Notes on a helical minibinder against a catechol 2,3-dioxygenase

An exposed tryptophan on a strand dominates the site studied here, with a second tryptophan and a phenylalanine on a nearby loop. Together they offer a broad aromatic surface, and a glutamate beside them supplies negative charge. The target is catechol 2,3-dioxygenase from Geodermatophilus, or possibly one domain of it; enzymes of this family use oxygen to open the ring of catechol. Every structure and every binding effect below is a computed prediction, not a measurement.

Target sequence: MDVAVVSVPVSDQEAAVRFWTGTAGLQVLADAEFAPGVRWVQVGVLGAATSLSLVTWFERMPPGSLQGVVFEVDDVDAAYARLSAAGLRFEGPLTTEAWGRQAVFRDPDGNGFVLSGRAPR

The binder is a small protein of 71 residues that meets the target mainly through two helices.

Starting binder sequence: SRRYRFEGLPGFELEANDENALEIFHAGLARLFREERENPDLEPEERRAIERAIREVKRLLAEEIERRRAR

Predicted structure:
Amino acid sequence: MDVAVVSVPVSDQEAAVRFWTGTAGLQVLADAEFAPGVRWVQVGVLGAATSLSLVTWFERMPPGSLQGVVFEVDDVDAAYARLSAAGLRFEGPLTTEAWGRQAVFRDPDGNGFVLSGRAPR
Amino acid sequence: SRRYRFEGLPGFELEANDENALEIFHAGLARLFREERENPDLEPEERRAIERAIREVKRLLAEEIERRRAR
């Protein structure tokens, strides 16, 4: 069993696409308008099991309310440096724990995400 | 609850009620786009059936969004 889609609640789908593709470096996997000002938008890594859907229509998910989604990467120091250079603002430096390294970032609406890497010592 | 079937896609059905329609139509549309993305070599009839289903589920999702905003 795999997680296929995580819904990310946003207020402005165009701004969210610019953040996820321009700043965070993900690809648009689907983008189709189905009502004036309402789009079906998915971003992610082509071929990956999980994608993000940028949504405006779930009543119990106000924009910015999603927290704790983890992006696990092979080289977290390289990813942190690259994302910082692209303009992504982390909430503090990479922290080191016994089980790995991580830093928190947010999208334009304040949804919370963790960049995480396995760096056993 | 109501069941939705799609011509040319006998293995694809949606079943929704007043409480879960947004979730069901959202999940259905995500699956249809995934099928389209993962199967670039579909026969023309299969591709057309998926495209028709995408249009219909987009309509259902848009109508449900509007219905909820109007109450």

The strand tryptophan is target Trp40, and the loop residues are target Trp57, Phe58 and Glu59. In the starting model, the binder's first helix places Leu22, His26, Leu29, Ala30 and Phe33 over these aromatics, while Arg37 hydrogen-bonds to the backbone of target Leu29. The second helix brings Lys58, Leu61, Ala62 and Ile65 to target Phe34 and its surroundings, and Arg68 and Arg71 pair with target Glu59. This design is the first baseline, and each candidate below is compared with the baseline of its moment.

The first candidate is p.His26Ser + p.Lys58Met, one mutation on each helix. His26 lies against target Trp40 and Phe58 and hydrogen-bonds to target Ser7, while Lys58 rests on target Phe34. The pair is predicted to stabilize the complex by a large margin, and it becomes the baseline. Ser26 stays on target Trp40 and now hydrogen-bonds to target Trp57. Met58 reaches target Phe34, Val38, Arg39 and Trp40. An uncharged, apolar side chain probably suits this surface better than lysine does, though the pair alone cannot divide the credit.

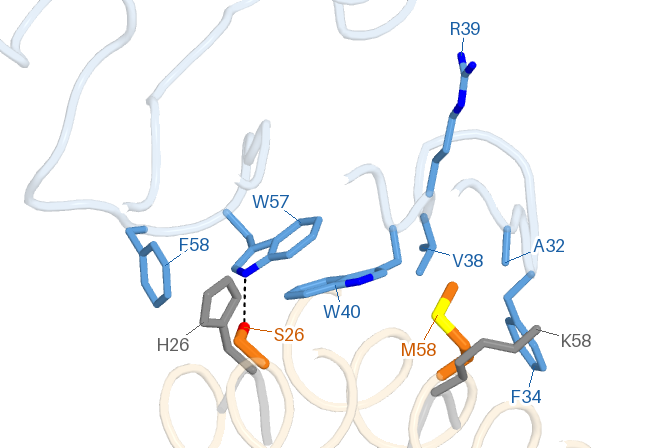
p.His26Ser + p.Lys58Met, old side chains gray and new ones orange, with target Phe34, Val38, Trp40, Trp57 and Phe58 among the residues in blue. Here and below, any dashes link polar atoms that lie close in one sampled model; the text goes by what most predictions agree on, which may be fewer bonds.

The candidate p.Leu22Phe + p.Arg71Asn changes the start of the first helix and the binder's tail. Leu22 sits against target Trp57 and Phe58; Arg71 has only a marginal contact with target Glu59. The computed effect is neutral, and the baseline stays. Phe22 covers the same two aromatics, while Asn71 has no lasting contact with the target. Exchanging one apolar side chain for another probably preserves the character of this patch.

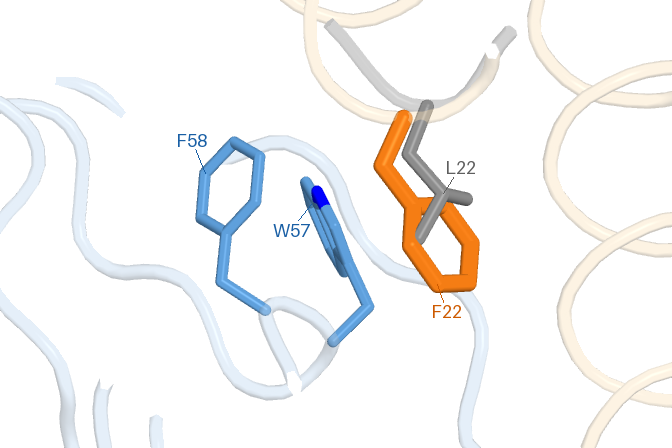
p.Leu22Phe beside target Trp57 and Phe58.

Next comes p.Glu23Arg + p.Arg68Met. Glu23, on the first helix, touches target Phe58, and Arg68, on the second, lies at the edge of target Glu59. The candidate is expected to reduce affinity severely, so the baseline is unchanged. The model does not place either new side chain reliably, which leaves no new contacts to interpret. One mutation reverses a charge and the other removes one, but their effects cannot be separated here.

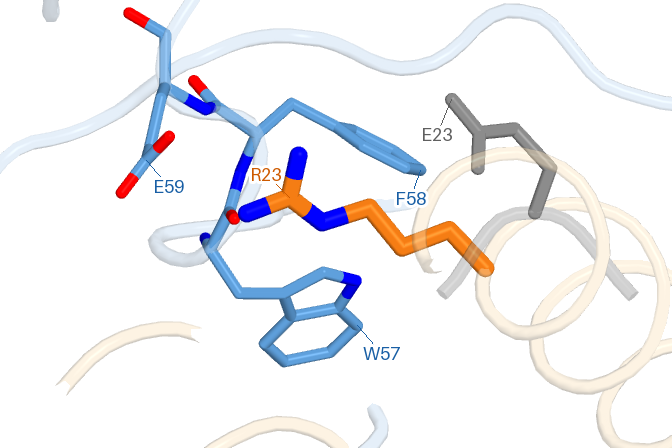
p.Glu23Arg laid onto the earlier design's pose, with target Trp57, Phe58 and Glu59.

In p.Arg37Ile + p.Leu61Tyr, the first helix loses an arginine that lies on target Leu29 and hydrogen-bonds to its backbone. On the second helix, the leucine being replaced rests on target Trp57. By the model this candidate is much less likely to bind, and it is not carried forward. Ile37 still touches target Leu29 but cannot make the hydrogen bond. Tyr61 gains contacts with target Val38 and Trp40 and a hydrogen bond to target Trp57, while Ser26 loses its own bond to that tryptophan and Met58 leaves target Val38. The larger tyrosine may disturb its neighbors, but the fault could lie with either mutation.

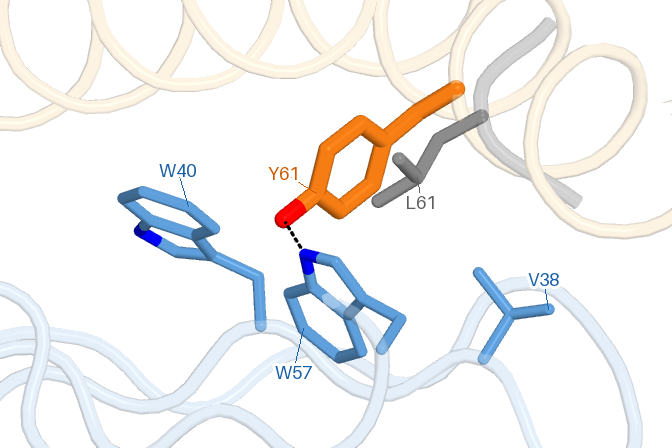
p.Leu61Tyr with target Val38, Trp40 and Trp57.

The candidate p.Met58Phe + p.Leu61Tyr puts two aromatic rings on the second helix. Met58 spans target Phe34, Val38, Arg39 and Trp40; Leu61 sits on target Trp57. The change is computed to be strongly unfavorable, and the baseline holds. Neither ring has a dependable position in the model. Crowding from the added bulk is a plausible reason, but the contacts cannot confirm it or assign blame.

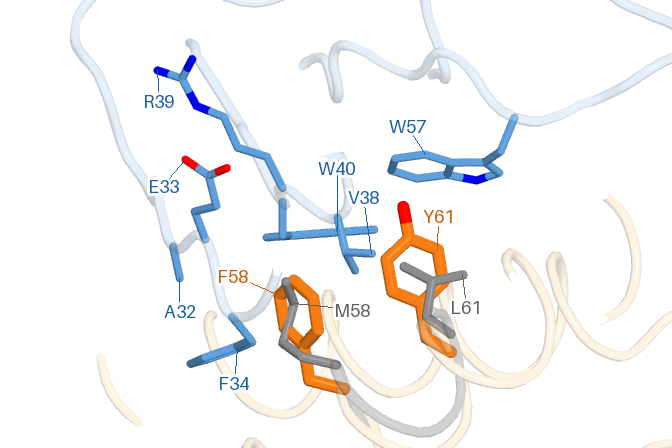
p.Met58Phe + p.Leu61Tyr with target Phe34, Val38, Arg39, Trp40 and Trp57 among the residues drawn.

With p.Leu29Trp + p.Arg59Val, the first helix exchanges a leucine that rests on target Trp40, and the second an arginine without a stable target contact. The pair is predicted to destabilize the complex badly, so the baseline remains. Trp29 touches target Ala30, Phe34 and Trp40, more of the surface than leucine covers. Yet binder Phe33 leaves target Ala32 and Trp40 for target Leu29, and Arg37 loses its backbone hydrogen bond. Tryptophan's size probably pushes these neighbors aside; Val59, like the arginine before it, has no stable target contact.

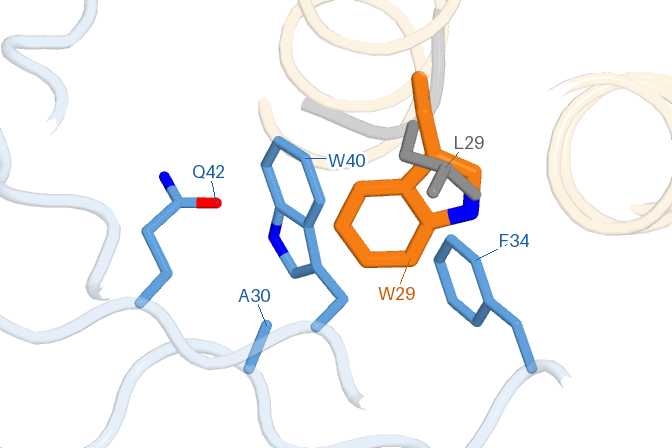
p.Leu29Trp with target Ala30, Phe34, Trp40 and Gln42.

The candidate p.Met58Tyr + p.Arg69Trp works on the second helix alone. Met58 covers target Phe34, Val38, Arg39 and Trp40, and Arg69 only grazes target Thr56. It is expected to hurt binding greatly and is set aside. Tyr58 shifts to target Glu33, Phe34, Ala35 and Val38 and hydrogen-bonds to the backbone of the last three. Trp69 finds no stable target contact. The new contacts at position 58 look generous, so they do not explain the loss.

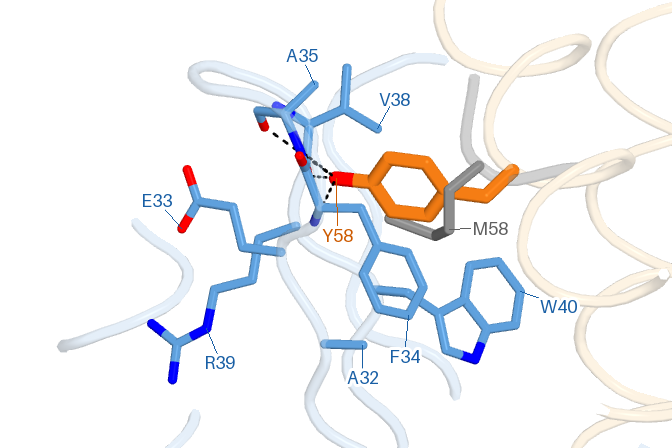
p.Met58Tyr with target Glu33, Phe34, Ala35, Val38 and Trp40 among the residues drawn.

In p.Leu22Phe + p.Arg68His, the leucine against target Trp57 and Phe58 changes again, now alongside the arginine at the edge of target Glu59. The model sees essentially no change in affinity, and the baseline stays in place. Phe22 keeps both aromatic neighbors, and His68 rests on target Glu59. Phenylalanine is probably tolerated at position 22 because it is also apolar, and losing Arg68 is not necessarily costly.

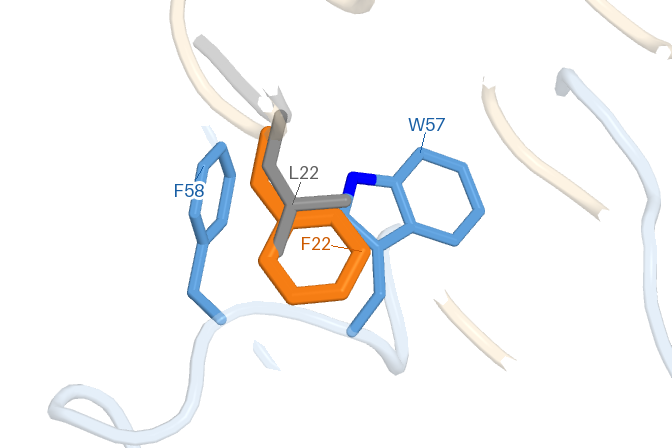
p.Leu22Phe, from the candidate that also carries p.Arg68His, beside target Trp57 and Phe58.

The candidate p.Leu22Val + p.Ile65Gln trims the residue over target Trp57 and Phe58, and makes polar a second-helix residue that lies on target Trp57. It is computed to be plainly unfavorable, and the baseline is kept. Val22 and Gln65 touch the same target residues as their predecessors, but Ser26 drops away from target Trp40 and Arg37 loses its hydrogen bond to the backbone of target Leu29. Valine's smaller size may leave the aromatic patch less well covered, though glutamine could also contribute.

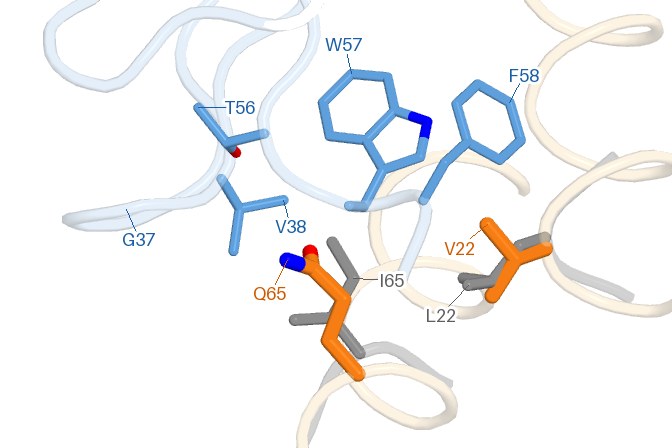
p.Leu22Val + p.Ile65Gln with target Val38, Thr56, Trp57 and Phe58 among the residues drawn.

With p.Met58Tyr + p.Arg69His, tyrosine again replaces the methionine that covers target Phe34, Val38, Arg39 and Trp40, and histidine replaces the arginine near target Thr56. The predicted affinity is about level with the baseline, which does not change. Tyr58 makes the same contacts as it does beside Trp69, backbone hydrogen bonds included, and His69 has no stable target contact. Tyrosine at 58 is therefore tolerable, and the earlier loss follows the tryptophan at 69. Its bulk and greasiness may be a burden there, but the contacts do not show how.

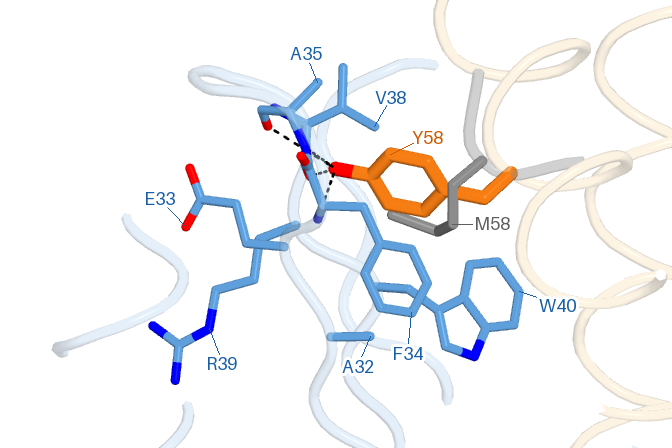
p.Met58Tyr, from the candidate that also carries p.Arg69His, with target Glu33, Phe34, Ala35, Val38 and Trp40 among the residues drawn.

The candidate p.Ser26His + p.Met58Ile restores the original histidine and shortens the methionine. Ser26 touches target Trp40 and hydrogen-bonds to target Trp57; Met58 spans target Phe34, Val38, Arg39 and Trp40. Affinity is expected to fall by a plain margin, so the baseline stays. His26 contacts target Trp40, Trp57 and Phe58 and hydrogen-bonds to target Ser53, but Ile58 keeps only target Phe34. Isoleucine is apolar but shorter than methionine, and that loss of reach is the likelier weakness.

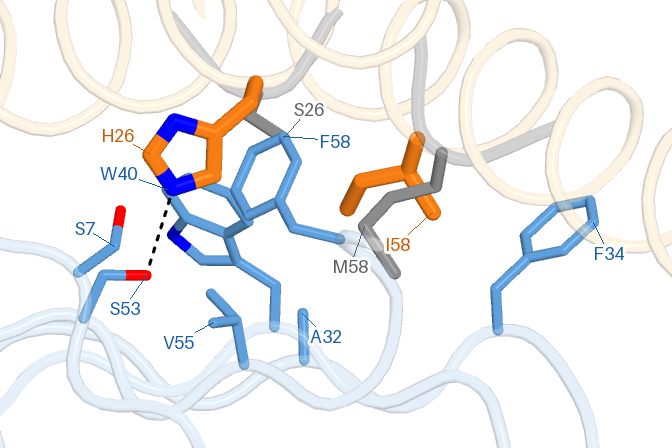
p.Ser26His + p.Met58Ile with target Phe34, Trp40, Ser53 and Phe58 among the residues drawn.

In p.Ala62Gln + p.Ile65Phe, both mutations fall on the second helix: Ala62 lies on target Val38 and Ile65 on target Trp57. The candidate is predicted to be far less stable in complex, and it is dropped. Gln62 and Phe65 still meet the same target residues, so the listed contacts do not explain the result. Both side chains are larger than the ones they replace, and poor fit is possible, but neither can be singled out.

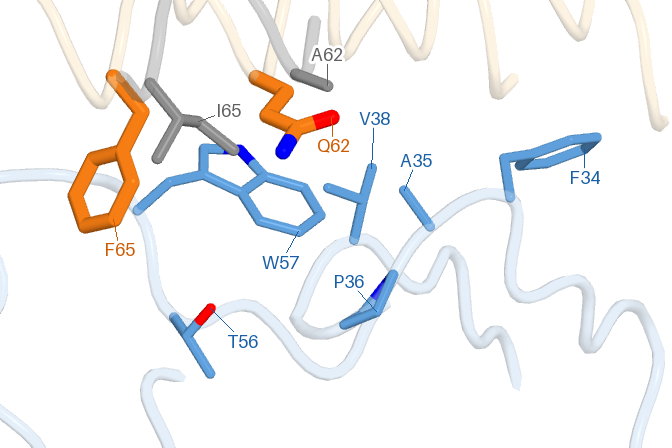
p.Ala62Gln + p.Ile65Phe with target Phe34, Val38 and Trp57 among the residues drawn.

The candidate p.Ser26His + p.Met58His sets a histidine on each helix. As before, Ser26 touches target Trp40 and bonds to target Trp57, while Met58 spans the strand residues from target Phe34 to Trp40. The computed binding is roughly unchanged, and so is the baseline. His26 rests on target Trp40 and Phe58. His58 lies on target Glu33, Phe34, Ala35 and Val38 and hydrogen-bonds to the backbone of target Val38. This candidate differs from the starting design only at position 58, so replacing Lys58 can apparently deliver most of the first gain by itself.

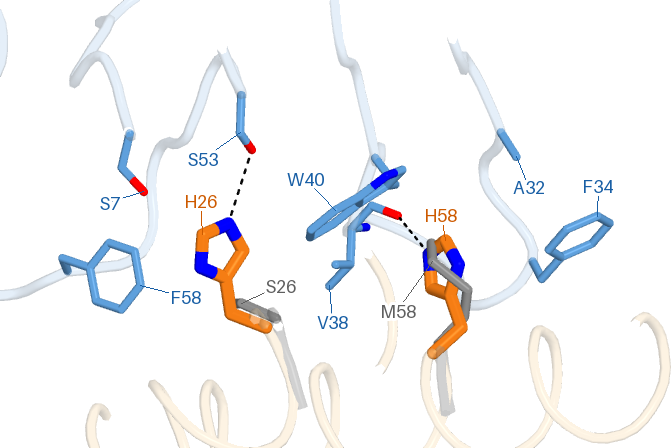
p.Ser26His + p.Met58His with target Phe34, Val38, Trp40 and Phe58 among the residues drawn.

With p.Leu29Val + p.Ala62Leu, the first helix trims its contact with target Trp40 while the second enlarges the alanine on target Val38. The model finds little difference in affinity, and the baseline persists. Val29 stays on target Trp40, and Leu62 moves to target Phe34 and Ala35. Met58 gives up target Val38 and Trp40, while Leu61 gains target Trp40. Apolar character survives at both positions, which probably helps these gains and losses balance.

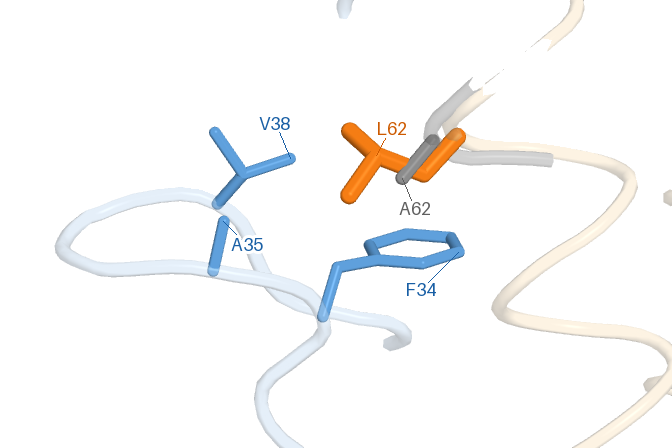
p.Ala62Leu with target Phe34, Ala35 and Val38.

The candidate p.Leu22Val + p.Ser26Val places two valines on the first helix. Leu22 covers target Trp57 and Phe58; Ser26 touches target Trp40 and hydrogen-bonds to target Trp57. The pair is much less likely to bind, by the model, and the baseline is retained. Val22 holds both of its neighbors, and Val26 touches target Trp40, Trp57 and Phe58. A valine side chain cannot hydrogen-bond, which may matter at 26, but the smaller residue at 22 may share the blame.

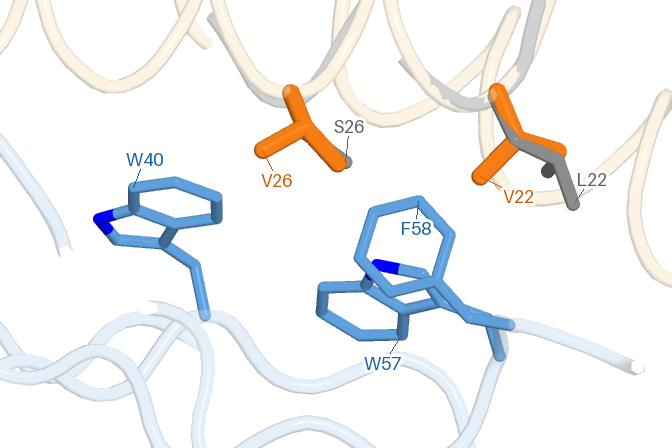
p.Leu22Val + p.Ser26Val with target Trp40, Trp57 and Phe58.

In p.Leu29Lys + p.Leu61Ile, a charged residue replaces the leucine on target Trp40, and isoleucine replaces the leucine on target Trp57. Affinity is expected to drop sharply, leaving the baseline as it is. The model gives no trustworthy placement for either new side chain. Lysine's charge is a likely problem where an apolar residue met an aromatic ring, but this pair does not isolate it.

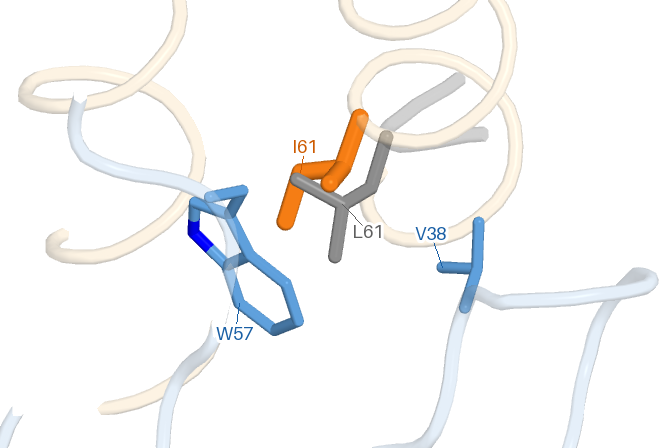
p.Leu61Ile, from the candidate that also carries p.Leu29Lys, with target Val38 and Trp57.

The candidate p.Ser26Thr + p.Ile65Gln alters the serine on target Trp40 and Trp57 and the isoleucine on target Trp57. It is computed to be neither better nor worse in any clear way, and the baseline stands. Thr26 keeps the hydrogen bond to target Trp57 and adds contact with target Phe58; Gln65 remains on target Trp57. Arg37 loses its hydrogen bond to the backbone of target Leu29, evidently without a clear penalty. Threonine retains serine's hydroxyl group, which probably makes the exchange mild.

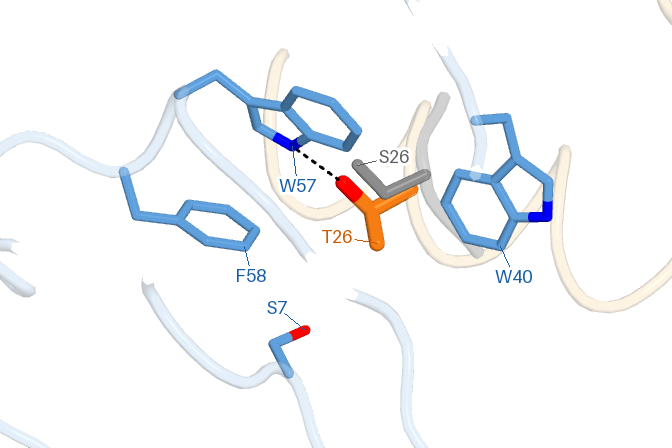
p.Ser26Thr with target Ser7, Trp40, Trp57 and Phe58.

With p.Arg55Val + p.Leu61Ile, the second helix loses an arginine that only skims target Phe34, and isoleucine again replaces the leucine on target Trp57. This candidate is expected to enhance affinity by a plain margin, and it becomes the baseline. Val55 settles on target Phe34, Ile61 keeps target Trp57, and Phe33 lets go of target Ala32. An apolar residue probably suits target Phe34 better than a charged one, but the gain belongs to the pair. Ile61 is evidently compatible with good predicted binding, which turns suspicion for the preceding Ile61 failure toward Lys29.

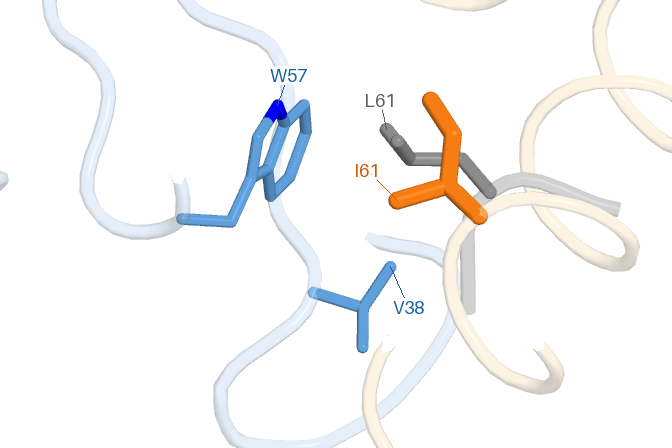
p.Leu61Ile, from the candidate that also carries p.Arg55Val, with target Val38 and Trp57.

This last baseline is the best design overall, and its complex is predicted to be far more stable than that of the starting design. It carries p.His26Ser, p.Arg55Val, p.Lys58Met and p.Leu61Ile.

Final binder sequence: SRRYRFEGLPGFELEANDENALEIFSAGLARLFREERENPDLEPEERRAIERAIVEVMRLIAEEIERRRAR

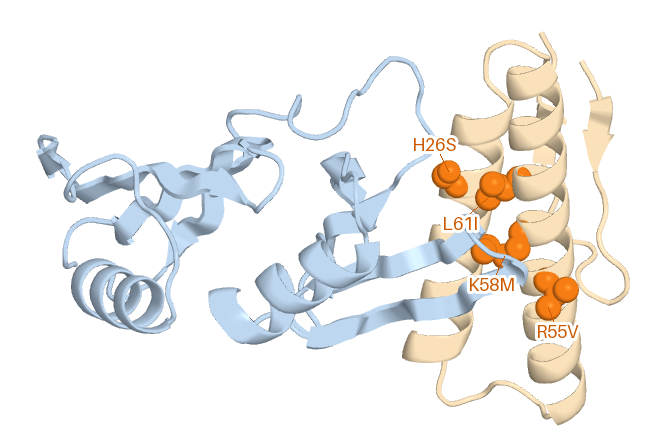
The whole final complex, target pale blue and binder pale orange, with the side chains that differ from the start as orange spheres.

The predictions favor a binder that lays an apolar surface over the target's aromatics and keeps polar groups where they have a partner. On the first helix, position 22 wants a sizeable apolar side chain for target Trp57 and Phe58: leucine and phenylalanine do equally well, while both candidates with valine lose. Position 26 accepts serine, threonine or histidine, and valine appears only in a poor pair. Position 29, over target Trp40, suits leucine and tolerates valine; tryptophan and lysine both accompany large losses, though never alone.

On the second helix, position 58 matters most clearly. Lysine is the residue to avoid there, and methionine, histidine or tyrosine can serve, while isoleucine seems too short. Position 61 takes leucine or isoleucine against target Trp57, and tyrosine fares badly with two different partners. Valine at 55 is promising beside target Phe34, but it is tested only together with Ile61. At 62 alanine and leucine are acceptable, and at 65 isoleucine is the safe choice, with glutamine tolerated in one pairing; Gln62 and Phe65 fail together, so neither is proven harmful. Tryptophan at 69 is best avoided.

Around target Glu59, Arg68 and Arg71 form salt bridges in the final model, yet histidine at 68 and asparagine at 71 each pass without clear cost in their pairings. Opposite charge is reasonable there but not shown to be essential. More contacts do not guarantee better predicted binding: large aromatic additions at 29 and 61 gain contacts and still come with losses, so fit with the neighboring side chains deserves as much attention as reach.